# Editing a minibinder against a class I glutamine amidotransferase

The surface this binder covers, on a class I glutamine amidotransferase from Parvibaculaceae, has two parts. One is an alanine-rich helix that runs into a nonpolar loop, and the other is a neighboring stretch of strands bearing charged side chains.

Target sequence: MKIGILKTGHIPRRLADRHPDYDVMFMNLLAGLGLDFDVYDVERGMFPPSVGAADGWLITGSACGAYEDHAWIPPLEDFIRDARAQSVRTIGICFGHQVLAQAMGARVEKFSGGRSMGAVDYDLPDIGRTLTLLAFHGDQVMTVPDGARVIASSSFCRIAGLAYDDDHGRPWAMSLQPHPEFDARYEVDLIDAYSDGLPGDAVEAAKASLSLPLANQTVADRMAAFFKTGLFDAA

Starting binder, 76 residues: SEYERALKEYKKMLDKLLEDYPDPENYKLLIELFKEKYKKYKKEGKLNYEQMMRKIMREAIPFVLKYIKEKRKEEQ

Modelled complex:
């Protein structure tokens, strides 16, 4: 099954020696789950020719806000709406969660309550579980788009995941605010790279939380099942 | 046993958190904290294994951070 990765950002240049970029992080996360990948660097203007160029789409994270005036964002939102119109399964992570919601009419803002970082507990009511996943974001989706429902939340981030149905009630998209593609080593380095002006106690607590076990593989399995079936379970 | 698995997972977290401040006596106290919380939550019977371990591990983090903060003061 061919998945097109819509790459919307890059890791900080100074971290490139130590970590793979976001597209490779997702390829590693989803390895061995029956998926093949093509990469499109949409932040640099390299778009796929159509939504039909792949069997499904994965929108990566970015340091940009979805509401910022970048030339590549309006075409990306048009691409997302085309994916809905053709019922091509689409997953958005972090920025991808936000831009997917914005393309579908939701409001995305810099959150006045600050940033989420470290290992955060997300409630997934559809499966009755709490999953610990890595967070790194200052923006949030503030409204639920029509045709969507909340599938993940935390105490800090009410809309931490969305599932979308098309006009026929069929699933075509899902999204998550946290990063199943990050590992703890990347999260520490990312916190250090962007921690200027943050309270020292908050940074220390976020770093300490990275010793907790993470549910990255559980999310990977759900993402692969969604691409293959439109459902979150492989069964 | 479940207790032995739970303790092993908890120790992995402690080893990572205390990498720069190894102290057998404080490590012992944090193991005692684990034993008390494990017994408490098993007796209450309201949490499955995943929920209990997540709760115990998060509750231990402030105690570890307090210890590290105290050790930094001793180094001044």
């Amino acid at each position: 099954m061919k998945i097109g990765i819509l790459k919307t950002g890059h890791i900080p240049r100074r971290l490139a020696d130590r970590h793979p970029d976001y597209d490779v992080m997702f390829m590693n996360l989803l390895a061995g789950l029956g998926l093949d990948f093509d990469v499109y660097d949409v932040e640099r203007g390299m778009f796929p020719p159509s939504v039909g160029a792949a069997d499904g789409w994965l929108i990566t994270g970015s340091a940009c806000g979805a509401y910022e005036d970048h030339a590549w964002i309006p075409p990306l939102e048009d691409f997302i709406r085309d994916a809905r119109a053709q019922s091509v399964r689409t997953i958005g992570i972090c920025f991808g969660h936000q831009v997917l919601a914005q393309a579908m009419g939701a409001r995305v803002e810099k959150f006045s309550g600050g940033r989420s970082m470290g290992a955060v507990d997300y409630d997934l009511p559809d499966i009755g579980r709490t999953l610990t996943l890595l967070a790194f974001h200052g923006d949030q989706v503030m409204t639920v788009p029509d045709g969507a429902r909340v599938i993940a939340s935390s105490s800090f981030c009410r809309i931490a995941g969305l599932a979308y149905d098309d006009d026929h009630g069929r699933p075509w998209a899902m999204s998550l605010q946290p990063h199943p593609e990050f590992d703890a080593r990347y999260e520490v380095d990312l916190i250090d790279a962007y921690s200027d002006g943050l309270p020292g106690d908050a940074v220390e607590a976020a770093k300490a939380s990275l010793s907790l076990p993470l549910a990255n593989q559980t999310v990977a399995d759900r993402m692969a099942a969604f691409f293959k079936t439109g459902l979150f379970d492989a069964a | 046993s479940e207790y032995e698995r739970a303790l092993k997972e908890y120790k992995k977290m402690l080893d990572k958190l205390l990498e720069d401040y190894p102290d057998p006596e404080n490590y012992k106290l944090l193991i005692e904290l684990f034993k008390e919380k494990y017994k408490k939550y098993k007796k209450e019977g309201k949490l499955n294994y995943e929920q209990m371990m997540r709760k115990i591990m998060r509750e231990a983090i402030p105690f570890v951070l307090k210890y590290i903060k105290e050790k930094r003061k001793e180094e001044q």

The binder's third helix spans both parts, from target Asp121 and Arg129 on the strands, past Leu212 in the loop, to Ala208 and Glu204 on the helix. Its first helix rests against target Ser211.

All structures and binding effects here come from computation, with nothing measured. Each step edits the parent sequence, meaning the best design so far.

## Step 1: A6L/K16N/I31V/M57Q

Binder Met57 lies against target Leu212 and Pro213, and Lys16 against Ser211, while Ala6 and Ile31 make no steady contact. The four edits are predicted to be very harmful, leaving no reliable pose. Putting polar glutamine on a nonpolar loop may contribute, though no edit is isolated.

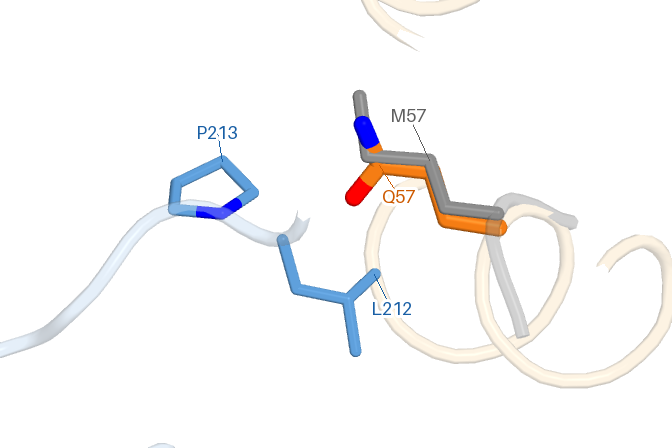
M57Q beside target Leu212 and Pro213, with the old side chain gray, the new one orange and target residues blue. Throughout, dashed lines are the polar contacts of just the one model drawn; some don't hold up in repeat predictions, and the text doesn't count them.

## Step 2: E50N

Binder Glu50 forms a salt bridge with target Arg129. With asparagine there, the modelled interaction gets much weaker, and the binder cannot be placed with confidence. The shorter, neutral side chain probably makes a poor partner for arginine.

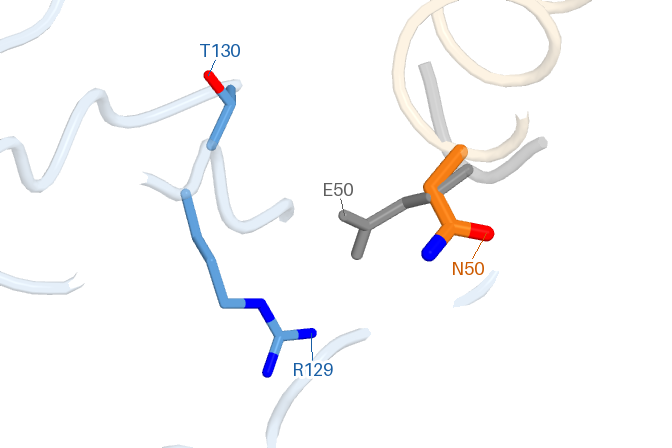
E50N near target Arg129 and Thr130.

## Step 3: P24E/R54N/M57K/R72K

Binder Arg54 pairs with target Asp121 and touches Thr130, Met57 covers Leu212 and Pro213, and Arg72 pairs with Glu204. Pro24 has no steady contact. This combination is computed to be strongly unfavorable, and no convincing pose emerges. Removing a salt bridge and placing a charge on the nonpolar loop are both plausible causes.

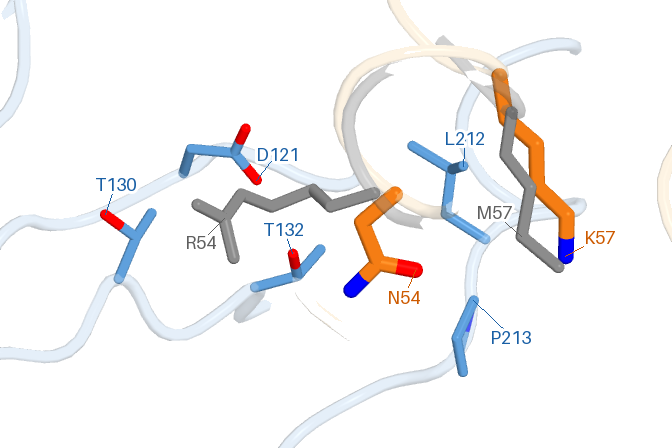
R54N and M57K with target Asp121, Thr130, Leu212 and Pro213.

## Step 4: R58L

Binder Arg58 hydrogen-bonds to the backbone of target Ala119, forms a salt bridge with Asp121 and leans on Leu212. Leucine is predicted to be very harmful here, and the pose becomes uncertain. It can supply neither polar interaction, which likely explains the loss.

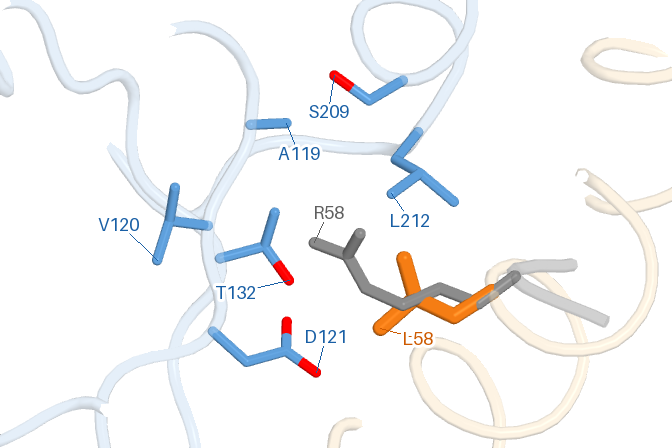
R58L among target Ala119, Asp121 and Leu212.

## Step 5: I61V

Binder Ile61 sits against target Ala208 and Leu212, and valine is one carbon smaller. The modelled interaction gets far weaker, with no dependable pose. Isoleucine's extra reach may be needed to fill the space beside the small alanine.

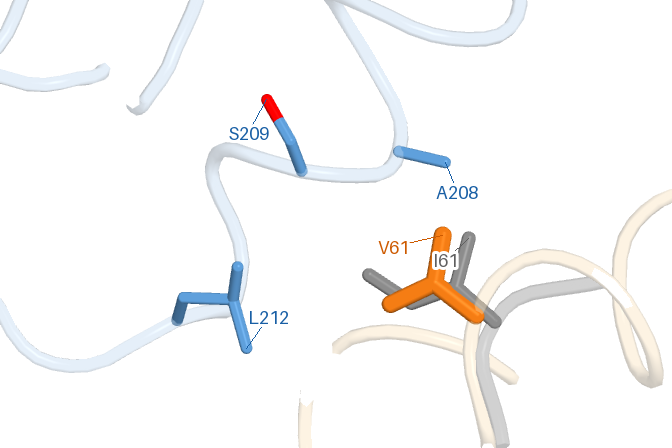
I61V beside target Ala208, Ser209 and Leu212.

## Step 6: M13F/K16L/E50W/L65D

Binder Met13 and Lys16 touch target Ser211, Glu50 pairs with Arg129, and Leu65 rests on Glu204 and Ala208. Replacing all four is computed to be highly unfavorable and leaves the binder's placement unresolved. Tryptophan cannot form the salt bridge, and aspartate may repel target Glu204, but their effects cannot be separated.

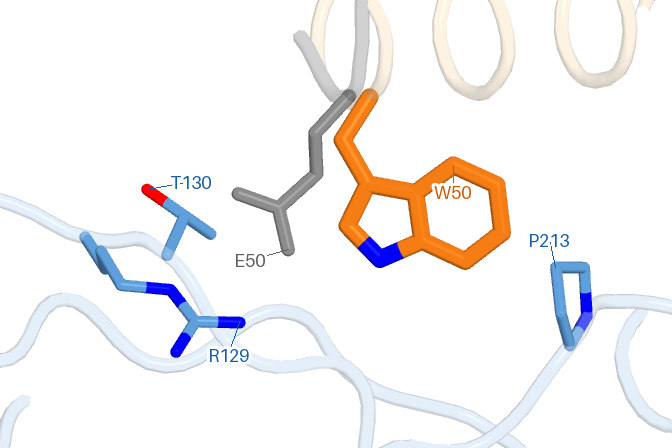
E50W, laid onto the parent's pose, near target Arg129, Thr130 and Pro213.

## Step 7: E50D/R54I

Binder Glu50 and Arg54 form salt bridges with target Arg129 and Asp121, respectively. Together these edits are predicted to be very harmful. Asp50 still pairs with Arg129, but Ile54 only grazes target Asp121 and Thr132, suggesting that the missing arginine accounts for part of the loss.

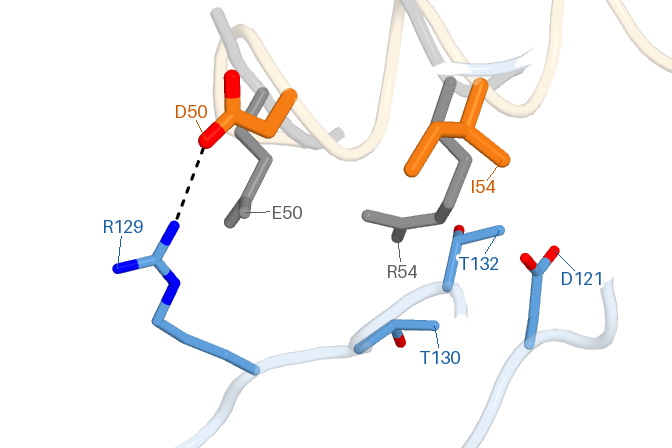
R54I and E50D with target Asp121, Arg129, Thr130 and Thr132.

## Step 8: E50D

This step only shortens binder Glu50, the partner of target Arg129. The modelled interaction gets weaker, though less so than with R54I included. Asp50 now holds no steady contact. Since it did reach Arg129 in step 7, the shorter acid may simply form that bridge less reliably.

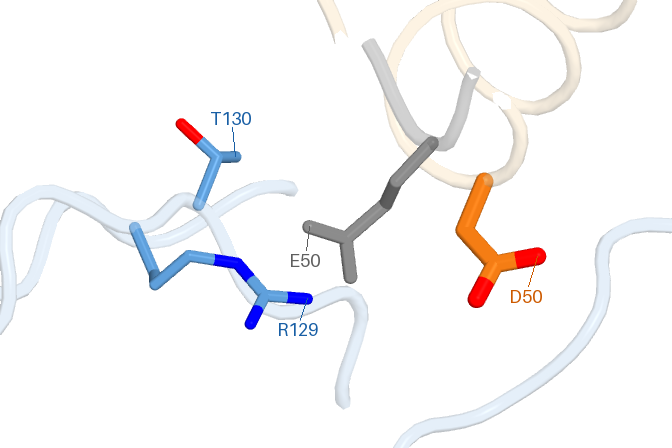
E50D near target Arg129 and Thr130.

## Step 9: M13Y/I61W

Aromatic rings replace binder Met13, which touches target Ser211, and Ile61, which contacts Ala208 and Leu212. The pair is computed to be strongly unfavorable and yields no trustworthy pose. Alongside step 5, this suggests that position 61 needs a close fit in size, although Tyr13 could also be responsible.

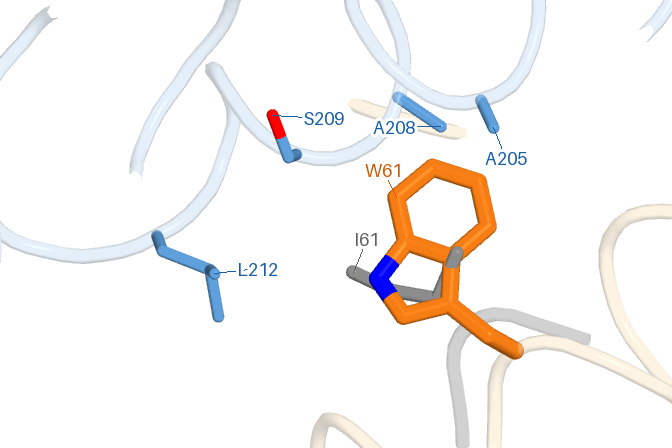
I61W, laid onto the parent's pose, with target Ala205, Ala208, Ser209 and Leu212.

## Step 10: Y21F

Binder Tyr21 sits in a loop without steady target contact. Removing its hydroxyl is predicted to be helpful, and Y21F enters the parent sequence. Phe21 makes no steady contact either, but binder Met13 now reaches target Leu212, and Lys69 forms a salt bridge with Asp201. The effect looks indirect, perhaps a shift in how the helices sit.

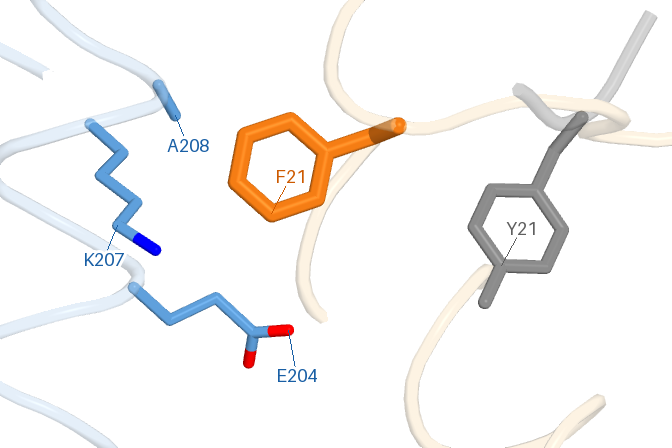
Y21F, with the old binder laid onto the new pose, near target Glu204, Lys207 and Ala208.

## Step 11: E19K/F21Y/K40E/Y49D

None of these binder residues steadily touches the target: Glu19 and Phe21 are in the loop, Lys40 in the second helix and Tyr49 in the third. With all four changed, the modelled interaction gets much weaker. The new residues also stay off the target. Binder Arg54 trades its packing against Asp121 and Thr130 for a hydrogen bond to Thr132, and Met13 leaves Leu212. Undoing Y21F may be part of the cause.

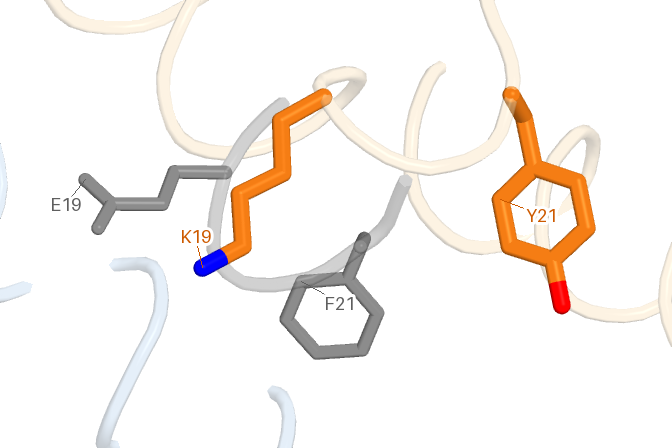
F21Y and E19K, with the old binder laid onto the new pose and no target residue close enough to draw.

## Step 12: E19K/D20N

Binder Glu19 and Asp20 are loop acids with no steady target contact. Replacing both is computed to be favorable, and the parent sequence takes on both edits. Neither new residue gains a partner, so contacts do not explain the result. Evidently E19K, also present in step 11, can be accommodated in this combination.

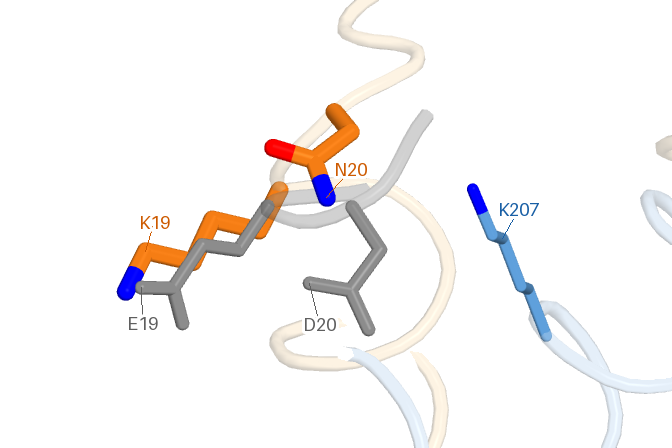
D20N and E19K near target Lys207.

## Step 13: Q51E/P62T/V64A/E70K

Binder Gln51, Pro62, Val64 and Glu70 lie in the third helix, none in steady contact with the target. The set is predicted to be helpful and is carried forward.

The new residues make no steady contacts themselves. Binder Arg54 gains a hydrogen bond to the backbone of target Thr130, and Met57 gains packing against Leu212. Meanwhile, binder Met13, Arg58 and Ile61 lose packing against Leu212, Asp121 and Ser209, respectively. Removing a proline may relax the helix, but no single edit can take the credit.

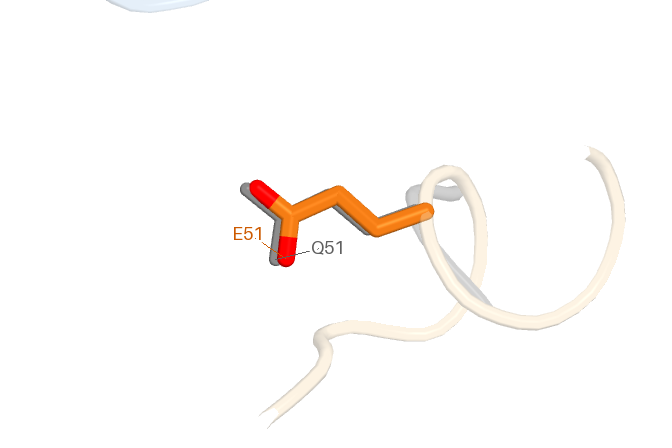
Q51E, with no target residue close enough to draw.

## Step 14: L65E

Binder Leu65 now lies across target Glu204, Ala205 and Ala208. Glutamate in its place is computed to be very unfavorable. It keeps only the Ala208 contact, while binder Leu17 loses its own contact with that alanine. An acid probably suits neither the nonpolar alanines nor nearby Glu204, consistent with L65D in step 6.

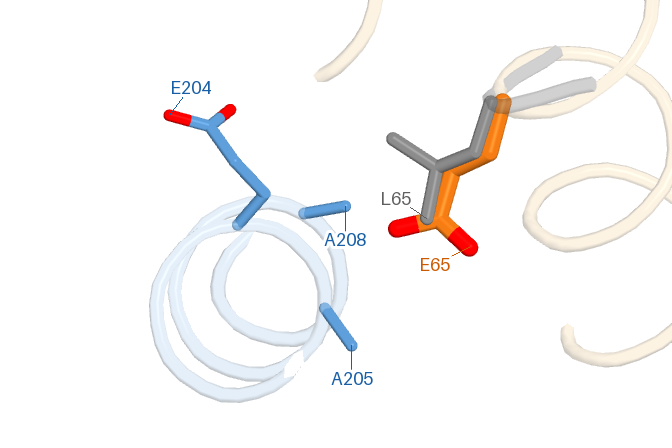
L65E against target Glu204, Ala205 and Ala208.

## Step 15: K16A/R72K

Binder Lys16 touches target Ser211, and Arg72 pairs with Glu204. After both edits, the modelled interaction gets weaker. Ala16 and Lys72 keep those contacts, but binder Met57 slips off target Pro213. The contacts do not reveal which edit is responsible.

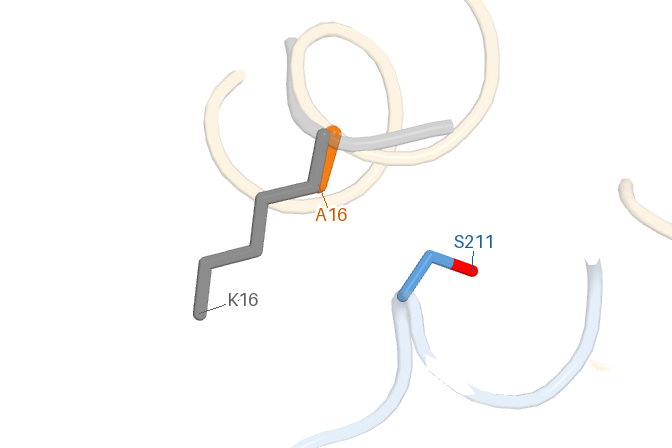
K16A beside target Ser211.

## Step 16: L17T

Binder Leu17 nestles against target Ala208 and Ser211. The change to threonine is predicted to be very harmful. Thr17 hydrogen-bonds to Ser211 but gives up the packing, and one polar bond apparently cannot replace leucine's nonpolar coverage.

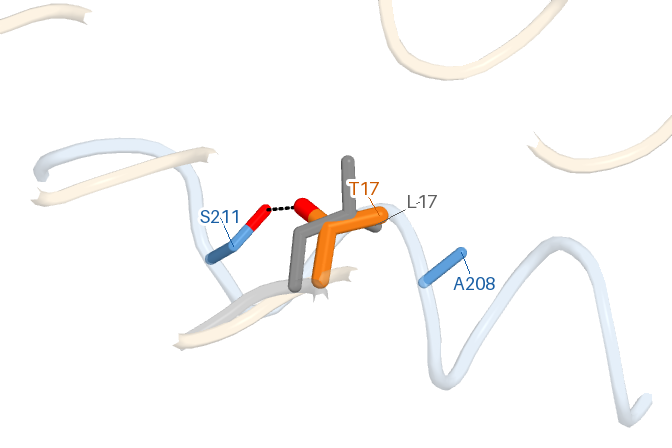
L17T beside target Ala208 and Ser211.

## The final design: E19K/D20N/Y21F/Q51E/P62T/V64A/E70K

The best design is the parent sequence from step 13: SEYERALKEYKKMLDKLLKNFPDPENYKLLIELFKEKYKKYKKEGKLNYEEMMRKIMREAITFALKYIKKKRKEEQ

Its modelled interaction is much stronger than the starting design's, and its interface is predicted with confidence.

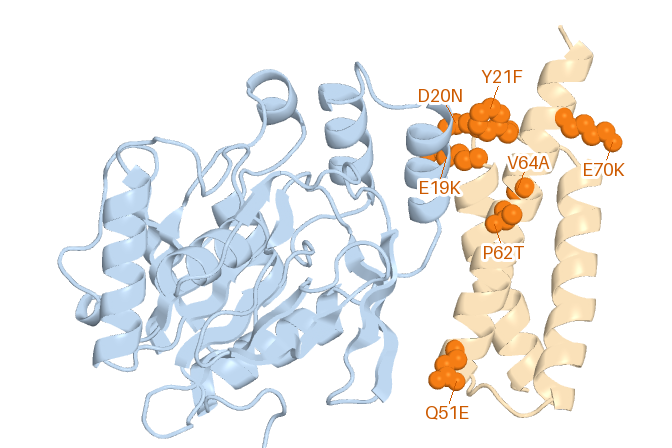
The final complex, with the target pale blue, the binder pale orange and side chains that differ from the start as orange spheres.

## What this target wants from a binder

The predictions favor a nonpolar center. Binder Leu17, Ile61 and Leu65 gather around target Ala208, while Met57 covers Leu212 and Pro213. Binder Met13 and Lys16 border this patch at target Ser211.

Around that center, they favor long, charged side chains. Binder Glu50 pairs with target Arg129, Arg58 with Asp121, Lys69 with Asp201 and Arg72 with Glu204. Binder Arg54 and Arg58 also hydrogen-bond to the target backbone at Thr130 and Ala119.

Single edits argue against shortening binder Glu50 or Ile61, making position 58 nonpolar, or putting a small polar residue at 17 or an acid at 65. Evidence for keeping Arg54, Met57 and Arg72 is less direct, coming from combined edits. Every retained edit lies at a position without steady target contact, so the predictions favor preserving the contact residues and adjusting the loop and helix positions around them.